# A nanobody against ribonuclease P protein

The target was the ribonuclease P protein component from Candidatus Falkowbacteria.

Target sequence: MFAKQRSLVKQKDFEKIFKQGRAYYTKLLGVKILTNQSNFNRFGIIVGAKVSKKATERNRLKRQLRQAVWELDKKLKPGFDLAVMALPGFLNQTYANVKSELEKIFKGLKIFK

Starting nanobody, numbered sequentially along the chain: QVQLVESGGGLVQAGDSLTLSCAASGRTSSVFDYGWFRQHPGKEREFVASIMVEIDLTYYADSVKGRFTISRDDVKNMVYLQMNSLKPEDTAVYYCAANKYPFSFYNPEDFDYWGQGTQVTVSS

Predicted starting complex, target first:
């Protein structure tokens, strides 16, 4: 679970990332990043109705995705704001698959230490 | 495939309001973002407003911020542009657009589907 300062919650933060950031997609996930002026990463997790119309299922998938991002953050360069969106293919993926896809994306974005 | 049909354009006076509508049909469940763009005579299409379907997150060009509002009705598959306090420089052909990949909704090159446009003319 991220500390409050490590989470993106404000619309203005998402607007900056979406307007100015750079992105990488797979069938399962899309990630857009923008440099910030701090010494840590902040993450915004988006799981919407296109993935599941059931709120309980979306919340479970959000927790799964947050945990995977939390584990990988230790290996990432600091100083990025990241928007992470589940795409329709995300449903019914194992935790290991989710983590592997995130690793692929973060490698493509070249933000590993 | 997604089809988009705009309506609601016309001739109005400066200061007037106008609502544009965009009817979406086809595989609309694949759309991530809807946008409104406009094209002034002799110019390239420019961004006006967009909405991300997943969380109803909206964006506006600086020139229309505070005057225009994008909204959608998911049940009717409609996208709207409410235009208030219209100015002569708002005169343009307005296009509804849609894309099937998120995160790139300011650039016309990133939109996959386009309507044929509706003319808005604002006289001084």
């Amino acid at each position: 679970m991220f500390a409050k300062q490590r989470s993106l919650v404000k619309q203005k933060d998402f607007e900056k990332i979406f307007k100015q950031g750079r992105a990488y997609y797979t069938k399962l996930l899309g990630v857009k990043i923008l440099t910030n002026q701090s010494n840590f990463n902040r993450f915004g997790i988006i799981v919407g109705a296109k993935v599941s119309k059931k709120a309980t299922e979306r919340n479970r998938l959000k927790r799964q995705l947050r945990q995977a991002v939390w584990e990988l953050d230790k290996k990432l360069k600091p100083g990025f704001d990241l928007a992470v969106m589940a795409l329709p293919g995300f449903l019914n993926q194992t935790y290991a698959n989710v983590k592997s896809e995130l690793e692929k994306i973060f490698k493509g974005l070249k933000i590993f230490k | 495939q997604v089809q988009l049909v705009e309506s609601g354009g016309g001739l109005v006076q400066a200061g007037d309001s106008l609502t544009l509508s965009c009817a979406a049909s086809g595989r609309t469940s694949s759309v991530f973002d809807y946008g409104w763009f406009r094209q002034h005579p002799g110019k390239e299409r420019e961004f006006v407003a967009s909405i991300m379907v997943e969380i109803d997150l909206t964006y506006y060009a600086d020139s229309v911020k505070g005057r225009f509002t994008i909204s959608r009705d998911d049940v009717k598959n409609m996208v709207y542009l409410q235009m208030n306090s219209l100015k002569p420089e708002d005169t343009a052909v307005y296009y509804c657009a849609a894309n099937k990949y998120p995160f790139s909704f300011y650039n016309p090159e990133d939109f996959d589907y386009w309507g044929q446009g509706t003319q808005v003319t604002v006289s001084s």

The structures and binding effects described here, however believable, were computed rather than measured.

## Step 1: phenylalanine 32 to tyrosine, tyrosine 106 to serine

These two replacements left predicted affinity about the same, and neither was kept. In the binder's CDR1, Tyr32 lay against target Lys50, Met85 and Leu87 as phenylalanine had, but lost Pro88. In CDR3, the small Ser106 only grazed target Lys19, where tyrosine had rested.

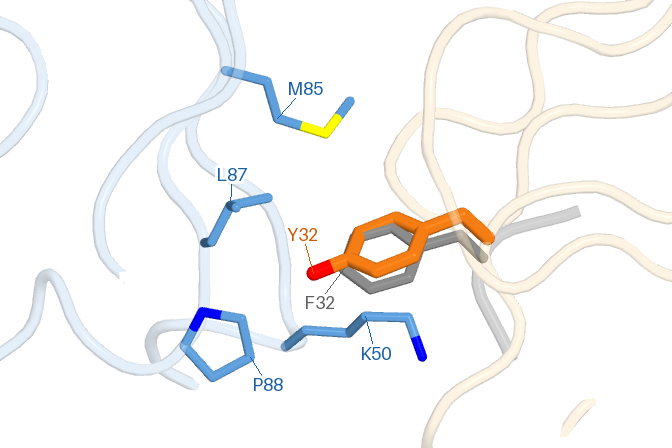
Phenylalanine 32 to tyrosine beside target Lys50, Met85, Leu87 and Pro88, with the old side chain gray, the new orange and the target blue. In every panel, a dashed line is a polar contact in that particular model; the discussion ignores those that don't recur across predictions.

## Step 2: tyrosine 106 to glycine

Predicted affinity rose, and this variant became the parent sequence. Gly106 made no lasting contact, but its neighbor Phe105 now reached target Lys19. Removing the ring may have let CDR3 settle closer to that helix.

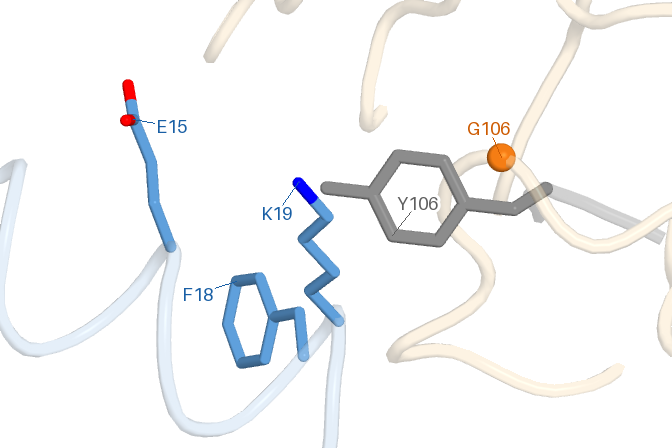
Tyrosine 106 to glycine near target Glu15, Phe18 and Lys19.

## Step 3: leucine 57 to phenylalanine, phenylalanine 105 to isoleucine

By the model, this pair was more likely to bind, and both replacements were carried forward. In CDR2, Phe57 kept leucine's contacts with target Gln11 and Phe18 and added Glu15, as a broad ring along a helix might. Ile105 held target Phe18 but released Lys19, while the binder's Phe103 traded target Tyr25 and Gly30 for Ile46. Either replacement could have supplied the gain.

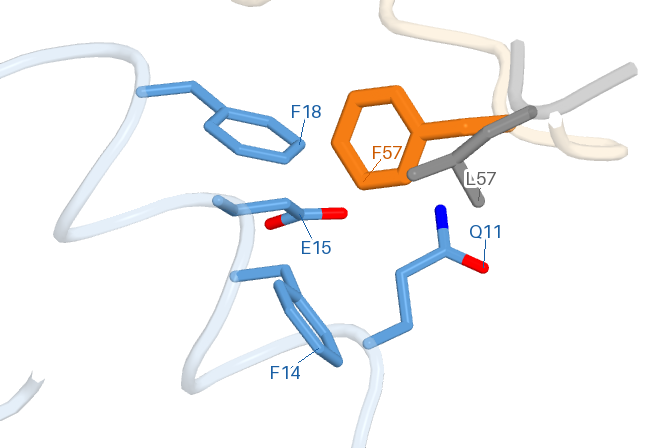
Leucine 57 to phenylalanine beside target Gln11, Phe14, Glu15 and Phe18.

## Step 4: phenylalanine 32 to tyrosine, asparagine 107 to lysine

Predicted affinity was essentially unchanged, so the parent sequence stood. Tyr32 again gave up target Pro88, and CDR3 position 107 stayed clear of the target with either side chain.

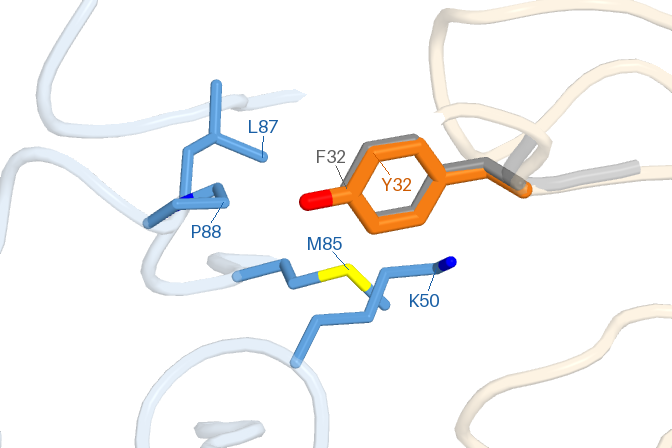
Phenylalanine 32 to tyrosine with target Lys50, Met85, Leu87 and Pro88.

## Step 5: phenylalanine 32 to tyrosine, serine 104 to glycine

This combination had lower predicted affinity and was dropped. Tyr32 behaved as before, and position 104 had no stable contact either way, but the adjacent Phe103 shifted from target Ile46 to Gly30. Since Tyr32 had been tolerated in other pairs, I suspected that glycine loosened CDR3.

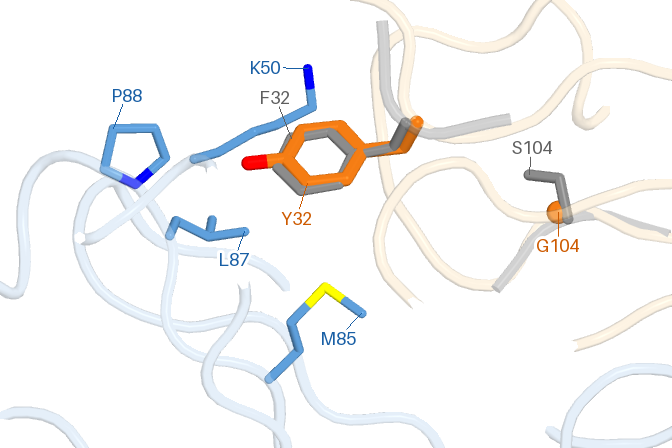
Phenylalanine 32 to tyrosine and serine 104 to glycine, with target Lys50, Met85, Leu87 and Pro88.

## Step 6: glycine 106 to aspartate, asparagine 107 to lysine

The model found this variant about as likely to bind as the parent sequence, which was retained. Asp106 merely brushed target Lys19, and Lys107 found no partner. The binder's Phe103 left target Ile46 for Tyr25 and Gly30.

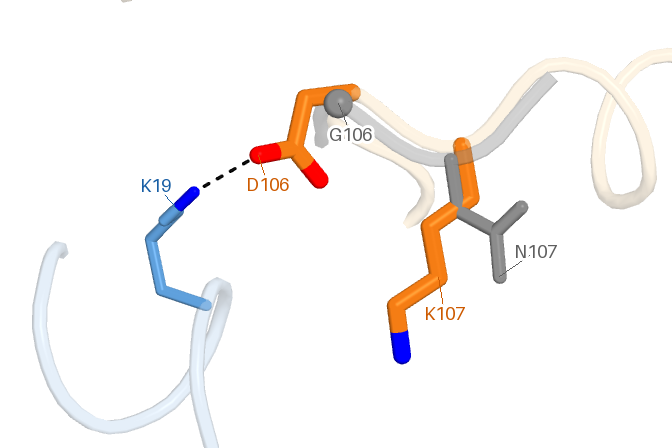
Glycine 106 to aspartate and asparagine 107 to lysine near target Lys19.

## Step 7: phenylalanine 57 to tyrosine, phenylalanine 103 to serine

Predicted affinity fell sharply, and the pair was discarded. The complex could not be modelled reliably. In the parent sequence, Phe103 had filled a largely hydrophobic site among target Phe18, Val31, Lys32, Ile46, Ala83 and Met85, with a backbone hydrogen bond to Lys32. Serine would leave that site mostly empty, though Tyr57 may also have hurt.

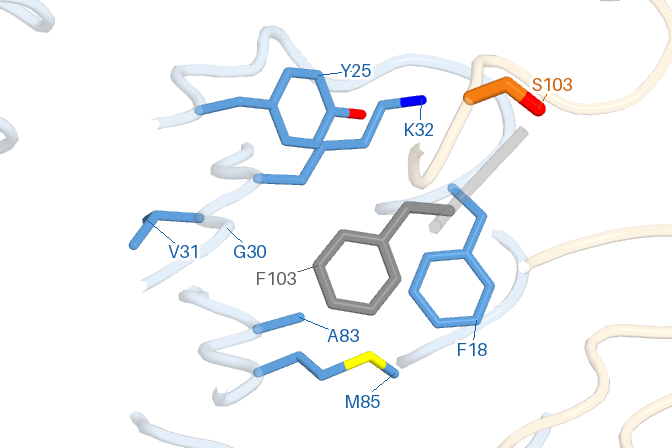
Phenylalanine 103 to serine, laid onto the parent's pose among target Phe18, Tyr25, Lys32 and Met85.

## Step 8: glutamate 54 to tyrosine, phenylalanine 57 to tyrosine

By the model, these CDR2 replacements made binding much less likely, and they were not kept. Glu54 had hydrogen-bonded to the backbone of target Ala49 and Lys50. Tyr54 bonded to Gly48 and Ala86 instead, losing Met85 and removing a negative charge beside Lys50. Tyr57 gained hydrogen bonds to target Gln11 and Glu15 but left Phe18. The new bonds apparently did not repay those losses.

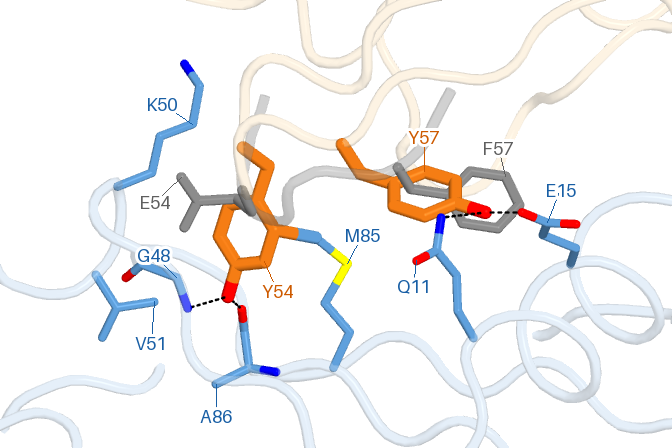
Glutamate 54 and phenylalanine 57 to tyrosine, with target Gln11, Glu15, Gly48, Lys50 and Ala86.

## Step 9: isoleucine 55 to proline, tyrosine 59 to threonine

Much lower predicted affinity ruled out this CDR2 pair. Pro55 kept target Ile46 but lost Phe18, and Thr59 touched Lys19 where tyrosine had touched Glu15. The binder's Glu54 also stopped packing against target Lys50 and Met85, so proline's constrained backbone may have distorted the loop.

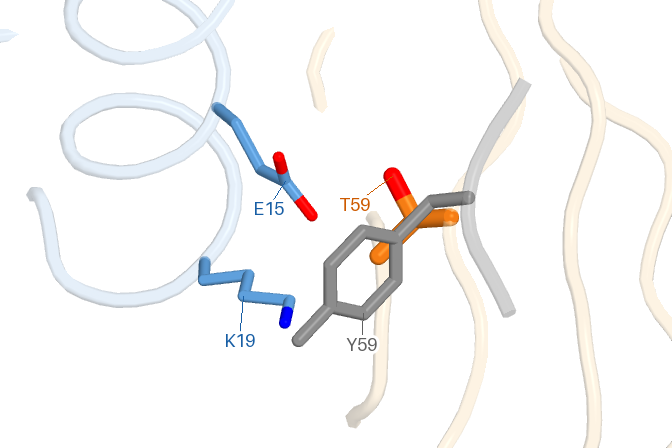
Tyrosine 59 to threonine near target Glu15 and Lys19.

## Step 10: phenylalanine 32 to tyrosine, proline 102 to isoleucine

The variant was far less likely to bind, by the model, and was set aside. No trustworthy pose emerged. In CDR3, Pro102 had nestled against target Tyr25, Met85 and Leu87, its backbone bonding to Tyr25. Given Tyr32's milder history, losing this compact, rigid ring seemed the likelier cause.

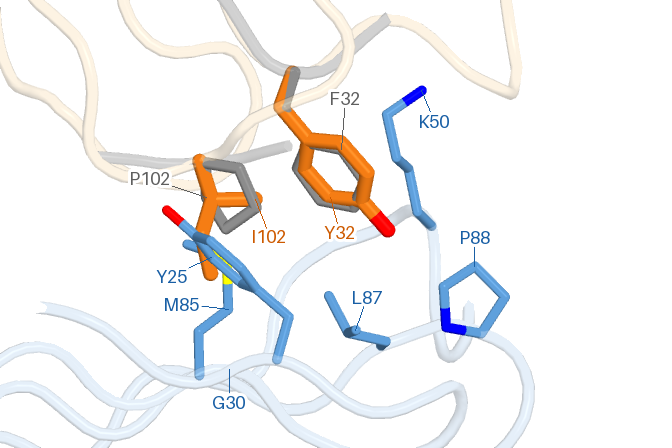
Proline 102 to isoleucine and phenylalanine 32 to tyrosine, with target Tyr25, Lys50, Met85 and Leu87.

## Step 11: valine 31 to isoleucine, phenylalanine 103 to tyrosine

Predicted affinity dropped steeply, leaving the parent sequence in place. The binding geometry was too uncertain to read. The binder's Val31, in CDR1, had held target Lys50 through a backbone hydrogen bond, which isoleucine could in principle also make. A hydroxyl in Phe103's hydrophobic site was the more obvious suspect.

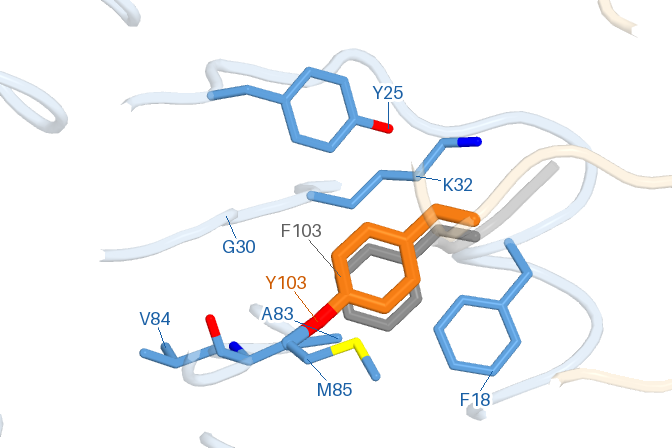
Phenylalanine 103 to tyrosine among target Phe18, Tyr25, Lys32, Ala83 and Met85.

## Step 12: serine 29 to isoleucine, phenylalanine 57 to isoleucine

This pair was rejected with far lower predicted affinity. In CDR1, Ile29 preserved serine's backbone hydrogen bond to target Lys50. Ile57 kept target Gln11 and Phe18 but exchanged Glu15 for Phe14, and the binder's Phe103 slipped off Ile46. Such modest changes did not explain so large a loss.

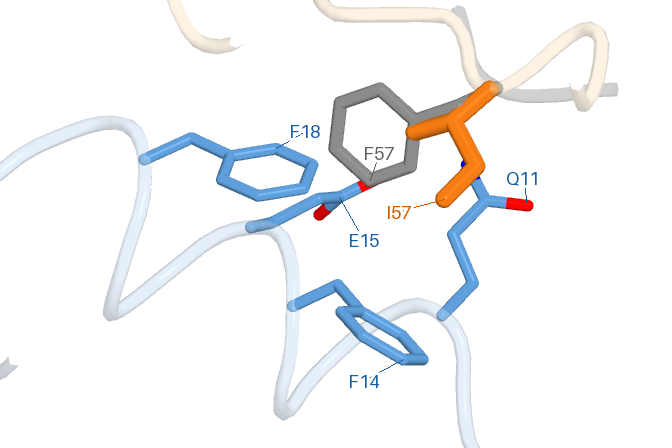
Phenylalanine 57 to isoleucine beside target Gln11, Phe14, Glu15 and Phe18.

## Step 13: isoleucine 55 to tyrosine, threonine 58 to glutamine

Binding became much less likely, by the model, and neither replacement survived. Tyr55 kept target Ile46 but swapped Phe18 for Met85, perhaps being too bulky for isoleucine's place. Gln58, also in CDR2, lost threonine's backbone hydrogen bond to target Gln11 and only skimmed Glu15.

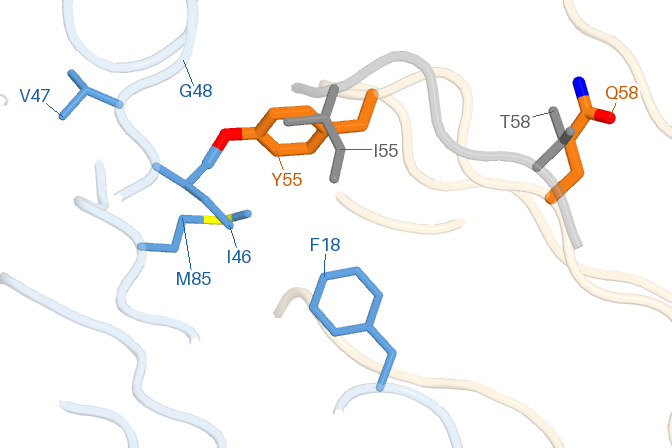
Isoleucine 55 to tyrosine and threonine 58 to glutamine, with target Phe18, Ile46, Gly48 and Met85.

## Step 14: glycine 106 to aspartate

Alone, this replacement lowered predicted affinity and was not adopted. Asp106 formed a salt bridge with target Lys19, while the binder's Phe103 moved from Ile46 to Gly30. Exposed ion pairs often earn little, because both charges must shed water. Lys107 had apparently offset the cost in step 6, though the contacts did not show how.

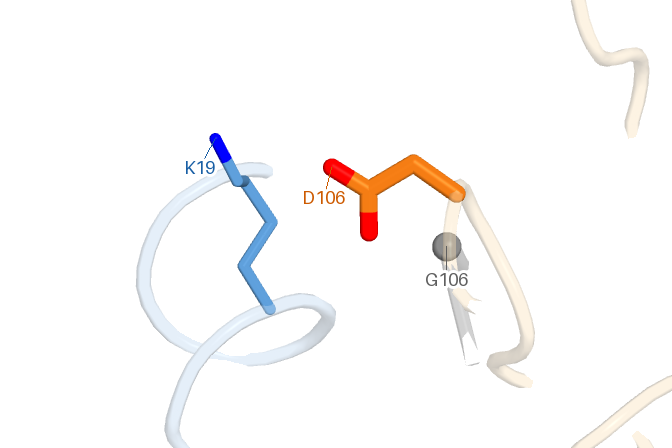
Glycine 106 to aspartate beside target Lys19.

## Step 15: threonine 58 to arginine, asparagine 99 to serine

Predicted affinity was higher, and the pair entered the parent sequence. Arg58 kept the backbone hydrogen bond to target Gln11, CDR3 position 99 remained out of contact, and the binder's Phe32 lost target Pro88. The contacts offered no reason for the gain.

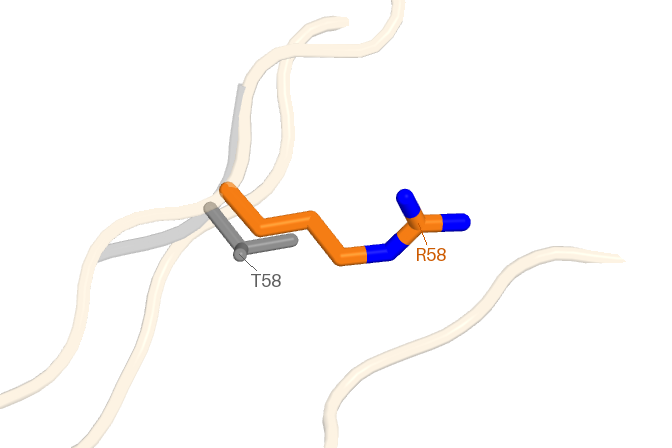
Threonine 58 to arginine, with no target residue close enough to draw.

## Step 16: tyrosine 59 to phenylalanine, phenylalanine 103 to tyrosine

The model made this variant far less likely to bind, and it was abandoned. Without its hydroxyl, Phe59 lost the hydrogen bond to target Lys19 and lay against Gln11, Glu15 and Phe18. Tyr103 gained a bond to the backbone of target Met85 but lost Val31. Both variants carrying Tyr103 had now fared badly, suggesting that the site disfavored a hydroxyl, though it was never tested alone.

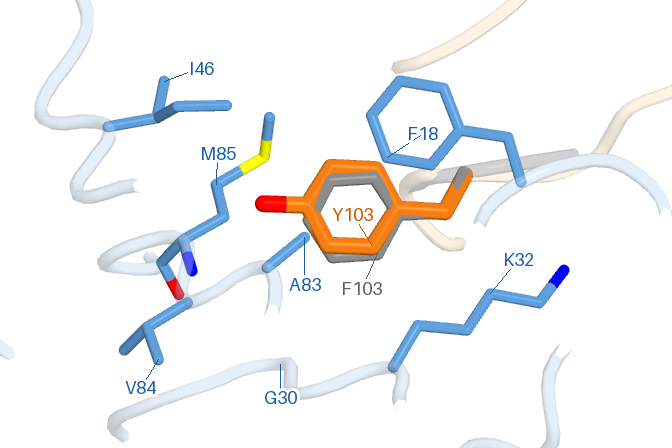
Phenylalanine 103 to tyrosine among target Phe18, Lys32, Ile46, Ala83 and Met85.

## Step 17: serine 29 to aspartate, glycine 106 to aspartate

Predicted affinity was much lower, so the parent sequence stayed. Asp29 kept the backbone bond to target Lys50 without forming a salt bridge, and Asp106 scarcely reached Lys19. The binder's Ile105 lost target Lys19, and Phe103 traded Ile46 for Tyr25 and Gly30. The added charges may have cost more than they returned.

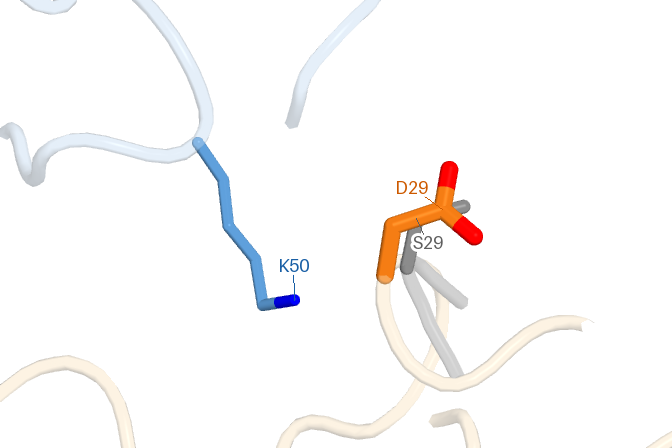
Serine 29 to aspartate beside target Lys50.

## Step 18: aspartate 33 to threonine, glycine 106 to aspartate

By the model, this pair was more likely to bind, and both replacements were kept. CDR1 position 33 was out of contact before and after, while Asp106 formed a salt bridge with target Lys19. The binder's Ile55 gained target Phe14, and Phe103 gained Tyr25 and Gly30, although Tyr101 left Tyr25 and the backbone bonds from Pro102 and Phe103 disappeared. Since Asp106 alone had hurt an earlier parent, Thr33 may have helped indirectly, but it was never isolated.

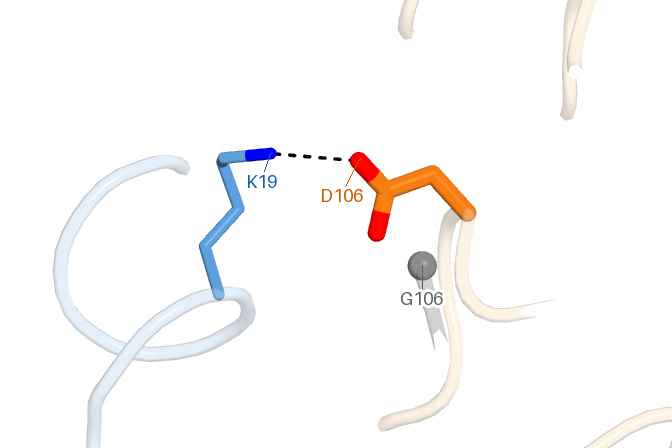
Glycine 106 to aspartate with target Lys19.

## The final design

The best design carried Thr33, Phe57, Arg58, Ser99, Ile105 and Asp106. Its predicted affinity was far higher than that of the starting nanobody, and its interface was modelled with confidence.

Final sequence: QVQLVESGGGLVQAGDSLTLSCAASGRTSSVFTYGWFRQHPGKEREFVASIMVEIDFRYYADSVKGRFTISRDDVKNMVYLQMNSLKPEDTAVYYCAASKYPFSIDNPEDFDYWGQGTQVTVSS

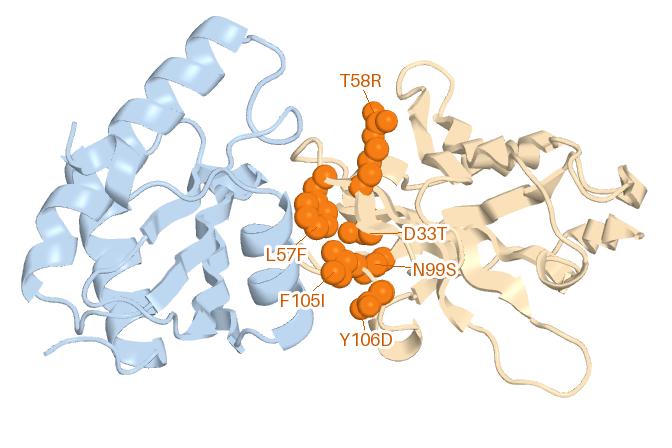
The final complex, with the target pale blue, the binder pale orange and side chains that differ from the start as orange spheres.

## What this target wants from a binder

The predictions favored a hydrophobic core, with binder Phe103 among target Phe18, Tyr25, Val31 and Met85, the rigid Pro102 against Tyr25, Met85 and Leu87, and the aliphatic Ile55 on Ile46. Along the target helix from Gln11 to Lys19, they favored a nonpolar ring at binder position 57, a backbone hydrogen bond from 58, tyrosine at 59 and a hydrophobic residue at 105. Around the target's Lys50 loop, the best designs kept binder Glu54, an aromatic ring at 32 and backbone bonds from Ser29 and Val31.

The predictions argued against serine or tyrosine at 103, proline or tyrosine at 55, and replacing Ser29, Glu54 or Pro102, though all of these were tested only in pairs. At 106, glycine was favored over bulky tyrosine, and aspartate was part of a gain only alongside Thr33. A new hydrogen bond or salt bridge was not enough by itself to raise predicted affinity.